# Design review of a minibinder against a Hymenobacter exo-alpha-sialidase

The starting design is a 66-residue minibinder that lays a strand and a helix against an exo-alpha-sialidase from Hymenobacter.

Target sequence, possibly a single domain: MKPTYLLLMTGLVAASCQKQAAVEPAEVPDPNWVKLEISTEFSSDAAYSVAGDLDRTLLVATKQKVYASSDQGKTWRESHDFNGPVPGLLQRHDTVFALTFTQTNALGQTVASFADIYTADFGTTWHYTAENYAYDEYRTMSRPIGLVTTAATTTYRIRENSKPMPNSTSRLNTASDLLRLAGAVQKELGLPARHYLNNLHLDAQNRLYVAASGLRFDATTGEAIPPEKGKKQPAILYVSRQPHP

Starting design: GPEQTFNLMVPAEYSAEKIEEVVKEIVRRLPRFLSRGDPEEARRRLSSVRLVQEGPLVKVFEVVVR

Backbone model:
Amino acid sequence: MKPTYLLLMTGLVAASCQKQAAVEPAEVPDPNWVKLEISTEFSSDAAYSVAGDLDRTLLVATKQKVYASSDQGKTWRESHDFNGPVPGLLQRHDTVFALTFTQTNALGQTVASFADIYTADFGTTWHYTAENYAYDEYRTMSRPIGLVTTAATTTYRIRENSKPMPNSTSRLNTASDLLRLAGAVQKELGLPARHYLNNLHLDAQNRLYVAASGLRFDATTGEAIPPEKGKKQPAILYVSRQPHP
Amino acid sequence: GPEQTFNLMVPAEYSAEKIEEVVKEIVRRLPRFLSRGDPEEARRRLSSVRLVQEGPLVKVFEVVVR
């Protein structure tokens, strides 16, 4: 069991005197990643888990709800209010189970568990798992958090980072790293910005999806970047432009 | 059965009253995973629910069952 850490005030540092103007539009698209933003009722949010496919329907859990998009993340509809993050979405064909708890399994891995409800129509309706599945089947449903493996056995993993808090035994989470492990080779993959990362997903075309907090970190100092005046920090989902076999 | 520990998360902005409501509902549904849905057996197995972490986005509760 790993020591507890405290997420405290990481998004509140107004020490940066950045005059970053809200210059309108035209960021150059990242050559490797599509960035999707999910605006919610919260001033600061995150993506926690993902199911589905960019080309069909995506389901994304934020800190309160699961949202669905059928138009490549251009618009999002509320699918279900879970009153909290869903740490895992387990897909079996067209059925997606919401795994609403986390736990550490016998191998020491952090997994999402507790398949409370499911959807078989890409988030239009949800049903209690226990009413339609046998107990011995659903009680064991789980999914690793921050770890996905392709059919070719390539593994993608989130590495969490932290720093000590002053005058405390607690640690402050900082930007996460995205790692690719193929055989004995480990490689860090770059994202367009530094975020705390919550989870990973692979679709049937091996596109890699990265669920991220809207809070960003300065690449040089490692400090949290305060939000632009009047702007929210939405839930962030990165989707790879190329397959990641 | 063996002791199991789970964590659940709620939005940090929720009031204490809202959090209590949400946690009670989740715990009410928990028996379906502990005991084939017998609420009295599940209630006997529930050992504790406690706040273990507060963050800027969520609060984390530990749920222990025996």

Every structure and outcome here is computed, and none has been measured in a lab.

The binder's first strand forms a backbone hydrogen bond between Asn7 and target Thr102. Binder Phe6, Leu8, Ile26 and Leu30 surround target Phe101, and the helix carries Phe33 into an aromatic patch around target Phe114 and Tyr138. At the other end, binder Glu13 pairs with target Lys63. Below, mutated residues always belong to the binder, and the residues they contact belong to the target.

## The Pro85 loop and the aromatic center

The first design is K18H/V58A. Lys18 only grazes target Asn83, while Val58 rests on Pro85. The pair is expected to hurt badly. Ala58 hardly reaches Pro85, and binder Met9 and Leu57 lose Tyr48 and Asp45, respectively. The smaller side chain may loosen this corner, though His18 could also contribute.

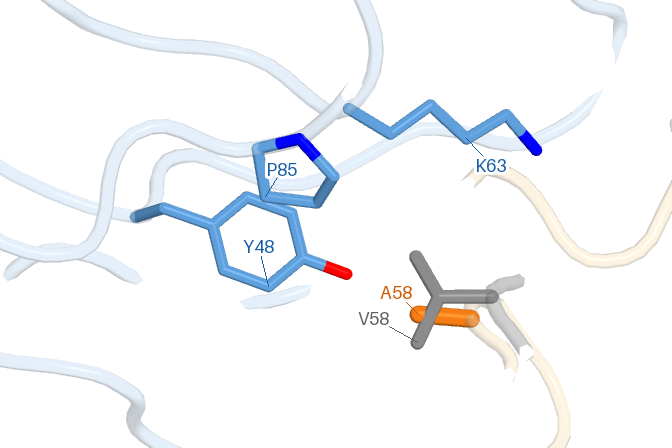
V58A beside target Tyr48, Lys63 and Pro85, with the old side chain gray, the new one orange and target residues blue. Each close-up shows one of several predicted models, with close polar atoms joined by dashes; the text counts only contacts that most of the models share.

In M9Q/P11I/L34F/R36I, the original Met9 touches target Tyr48, Pro85 and Pro87, and Pro11 meets Phe42 and Gln64. Leu34 brushes Tyr135, while Arg36 lies against that ring and pairs with Asp136. These mutations are expected to hurt. Ile11 adds a backbone hydrogen bond to Asn83, but Gln9 keeps only Pro85, Ile36 has no stable contact, and binder Leu30 leaves Phe101. The losses may outweigh the new bond.

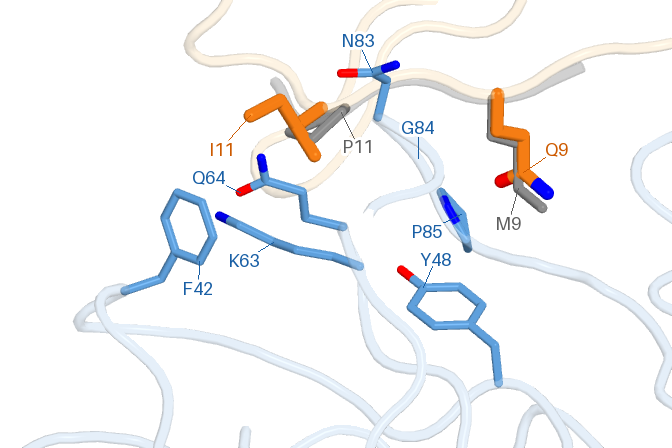
M9Q/P11I among target Phe42, Tyr48, Gln64, Asn83 and Pro85.

F6Y/N7E/K18A/L30Q changes Phe6 on target Phe101 and Gln103, Asn7 at Thr102, Lys18 near Asn83, and Leu30 on Phe101 and Phe114. It is expected to hurt a great deal. The backbone bond survives and Tyr6 reaches Phe114, but Gln30 loses that ring and Ala18 has no lasting contact. A polar amide in the aromatic center is a plausible cause, though it is not tested alone.

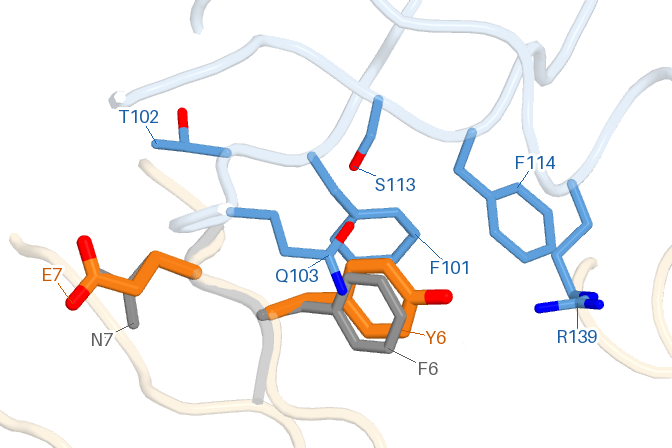
F6Y/N7E against target Phe101, Thr102, Gln103 and Phe114.

## Asp116, Gln103 and the Tyr135 rim

Y14R/R29K replaces Tyr14, hydrogen-bonded to target Gln64 and Asn83, and Arg29, which forms a salt bridge with Asp116 and a hydrogen bond with Tyr128. Little change is expected, so the starting design remains the best design so far. Arg14 still bonds to Asn83, and Lys29 keeps the salt bridge while lying along Phe101 and Phe114. Each probably covers enough of the old role.

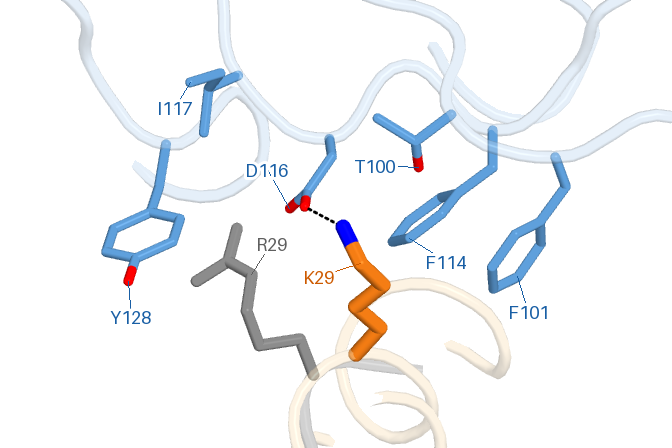
R29K with target Phe101, Phe114, Asp116 and Tyr128.

R29H/L34A alters the same arginine along with Leu34, at the fringe of target Tyr135. This combination is expected to hurt. His29 offers Asp116 a hydrogen bond in place of the salt bridge, Ala34 loses touch with the target, and binder Arg36 no longer pairs with Asp136. The end of the helix may sit less well, through either mutation.

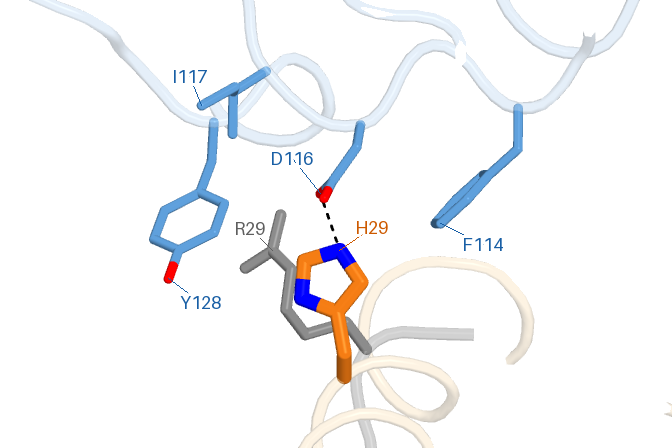
R29H near target Phe114, Asp116 and Tyr128.

F6L/E54K swaps the ring lying on target Phe101 and Gln103 and reverses the charge of Glu54, which is off the interface. The expected effect is neutral. Leu6 keeps the same partners and binder Val63 joins in at Phe101, suggesting that position 6 does not need a ring.

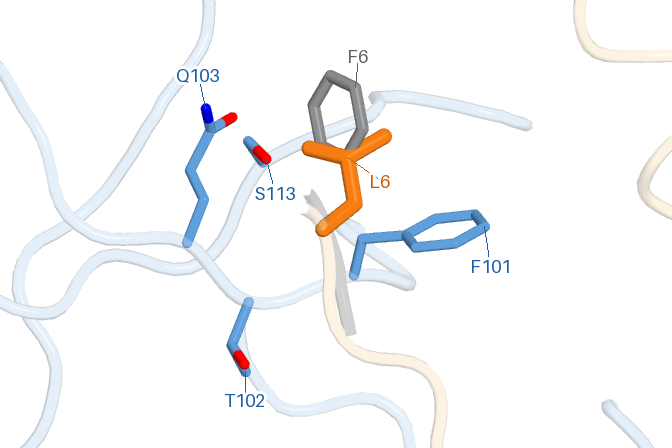
F6L beside target Phe101 and Gln103.

R36G/Q53E removes the side chain that meets target Tyr135 and Asp136 and changes Gln53, which has no regular partner. It is expected neither to help nor to hurt. Gly36 only skims Tyr135 and Tyr138, but binder Leu34 gains a backbone hydrogen bond to Tyr135, which may offset the missing salt bridge.

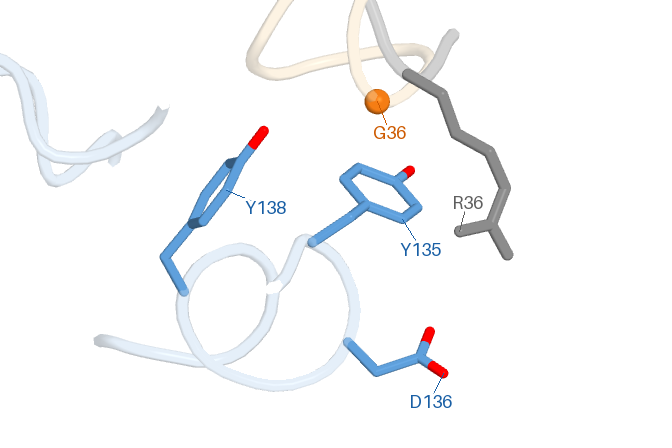
R36G with target Tyr135, Asp136 and Tyr138.

## The strand across Pro85 and Phe101

M9I/R36M takes methionine from target Tyr48, Pro85 and Pro87, and arginine from Tyr135 and Asp136. Together they are expected to hurt. Ile9 reaches only Pro85, Met36 finds no stable partner, and the binder shifts, drawing its Phe33 off Phe114 and Ala115. That disturbance of the aromatic patch may account for the result.

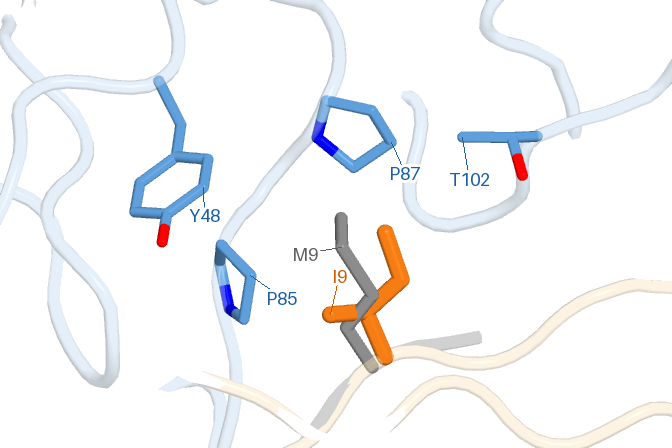
M9I near target Tyr48, Pro85 and Pro87.

M9E/R36E puts glutamate at those same two sites. No real difference is expected. Glu9 also reaches only Pro85, while Glu36 stays against Tyr135 despite the like charge of Asp136, and binder Leu34 gains a backbone bond to Tyr135. Reduced contact at position 9 thus seems tolerable, and the seating of the helix end may matter more than its charge.

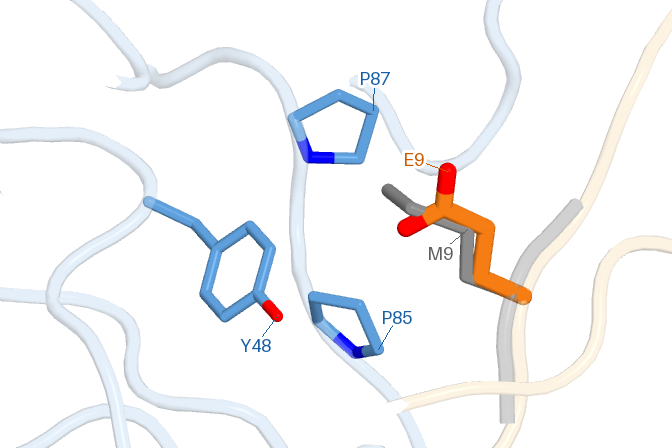
M9E near target Tyr48, Pro85 and Pro87.

L8F/E54V enlarges Leu8, which lies on target Phe101, and replaces the noncontacting Glu54. The pair is expected to help, and this becomes the best design so far. Phe8 stays on Phe101 and Val54 remains off the target, while binder Pro11 and Tyr14 settle against Lys63 and Gln64, respectively. Ring-to-ring contact or valine's preference for strands could explain the gain.

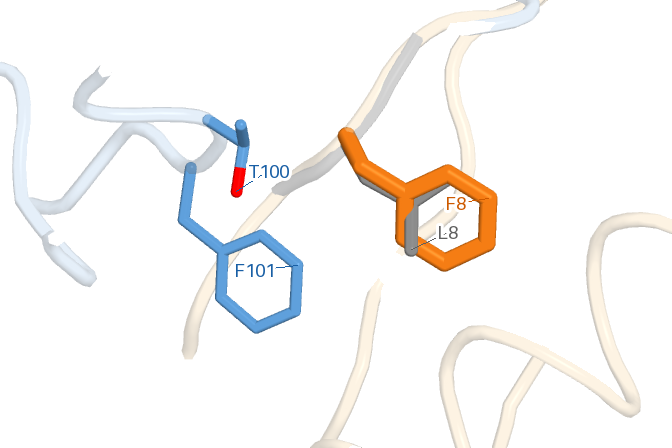
L8F beside target Thr100 and Phe101.

Built on that design, F8L/M9P/I26K/P31L changes Phe8 and Ile26, both on target Phe101, Met9 on Pro85, and the noncontacting Pro31. These mutations are expected to help, and they carry forward with Val54 as the best design so far. The restored Leu8 holds Phe101, and Pro9 meets Pro85 and Pro87. Lys26 touches Phe101 while hydrogen-bonding to the backbone of Phe82, a role that suits its hydrocarbon stem and polar tip. Leu31 makes no contact, but removing a proline may steady the helix. No single mutation can take the credit.

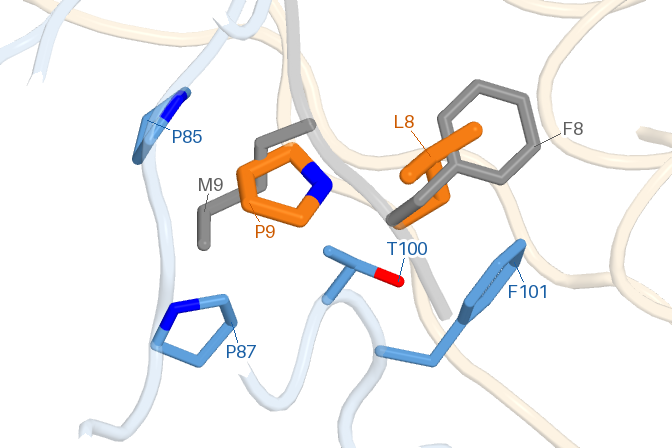
F8L/M9P against target Pro85, Pro87 and Phe101.

## Around Phe114, Gln64 and Lys63

F6Y/Y14L adds a hydroxyl to the ring on target Phe101 and Gln103, and replaces the tyrosine that bonds to Gln64 and leans on Asn83. The design is expected to fare about the same. Tyr6 keeps its partners, whereas Leu14 scarcely reaches Gln64, so the contacts at position 14 appear dispensable.

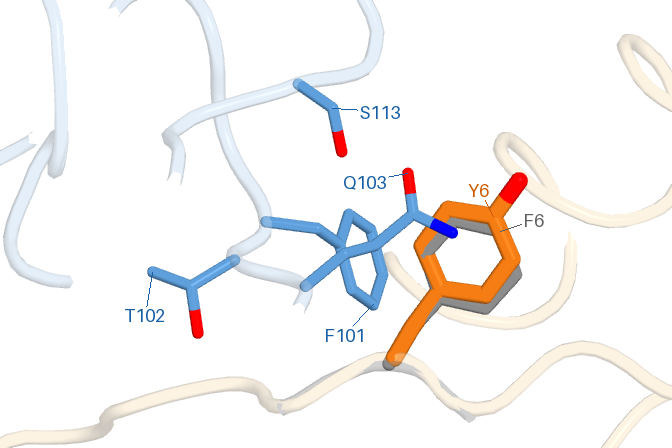
F6Y with target Phe101, Gln103 and Ser113.

F6W/R29G enlarges that ring at position 6 and removes the arginine contacting target Phe114, Asp116 and Tyr128. No net change is expected. Trp6 extends to Ser113 and Phe114, while Gly29 merely brushes Phe114. Either the larger ring compensates or the salt bridge contributes little, so its loss alone may not explain the earlier R29H/L34A result.

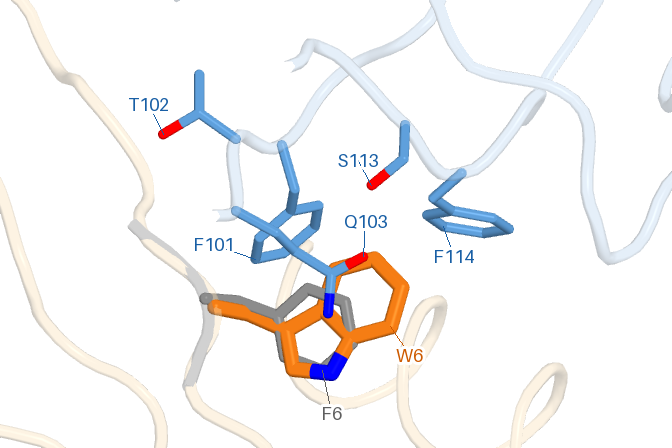
F6W against target Phe101, Gln103, Ser113 and Phe114.

L8Y/K26S changes Leu8 and Lys26, both on target Phe101, with the lysine also bonded to Phe82. This is expected to make little difference. Both new residues touch Phe101, but the Phe82 bond disappears, suggesting that it is not essential.

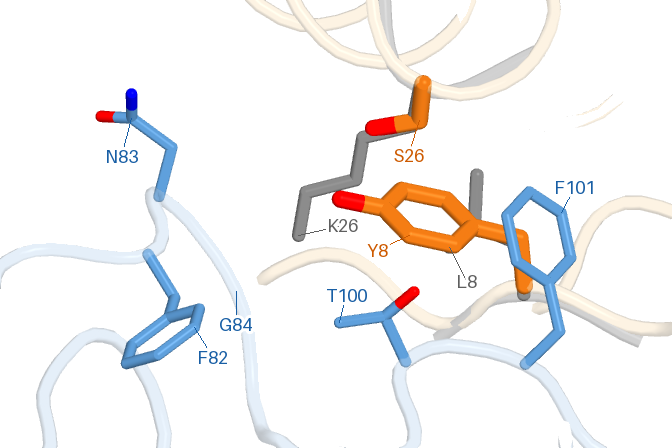
L8Y/K26S near target Phe82, Asn83 and Phe101.

Y14H/L30H/L34V/L57V replaces Tyr14 at target Gln64 and Asn83, Leu30 on Phe101 and Phe114, Leu34 near Tyr135, and Leu57 on Ser44, Asp45 and Lys63. The set is expected to hurt severely. His14 and Val34 make only glancing contact, and Val57 trades Ser44 and Asp45 for Tyr48. His30 retains both rings, but binder Phe33 loses Tyr135 and Arg139. Polarity at position 30 is again a suspect, as is the shorter side chain at 57.

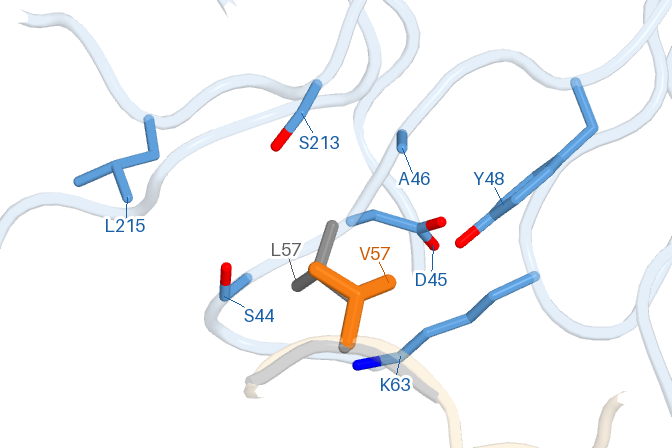
L57V among target Ser44, Asp45, Tyr48 and Lys63.

## The interface as a whole

The best design overall carries M9P/I26K/P31L/E54V. It is predicted to improve on the start, and its interface is modelled with confidence.

Final design: GPEQTFNLPVPAEYSAEKIEEVVKEKVRRLLRFLSRGDPEEARRRLSSVRLVQVGPLVKVFEVVVR

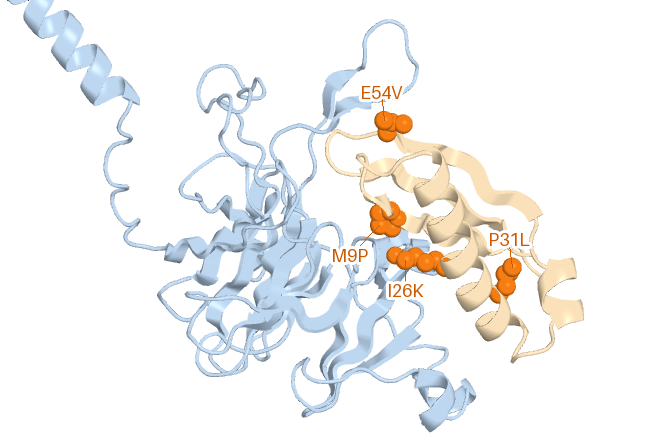
The final complex, with the target pale blue, the binder pale orange and side chains that differ from the start as orange spheres.

The predictions favor a binder whose backbone pairs with target Thr102 at position 7 and whose nonpolar surfaces cover target Phe101 and Phe114. Binder positions 6 and 8 accept leucine or an aromatic ring, while Leu30 and Phe33 are worth keeping. Toward target Lys63 and Pro85, the favored arrangement uses binder Pro9, Pro11, Glu13, Leu57 and Val58. Pro9, Lys26, Leu31 and Val54 all arrive in combinations, so their individual value is uncertain.

The binder's polar contacts at positions 14, 26, 29 and 36 look more negotiable, since each can be lost in some design with little predicted cost. The predictions most strongly disfavor designs that make position 30 polar, shorten Leu57 or Val58, or replace Lys18. Designs that replace Leu34 or put isoleucine or methionine at 36 also fare worse. Each caution rests on mutations made together, but the pattern favors preserving the hydrophobic packing and exploring at the polar rim.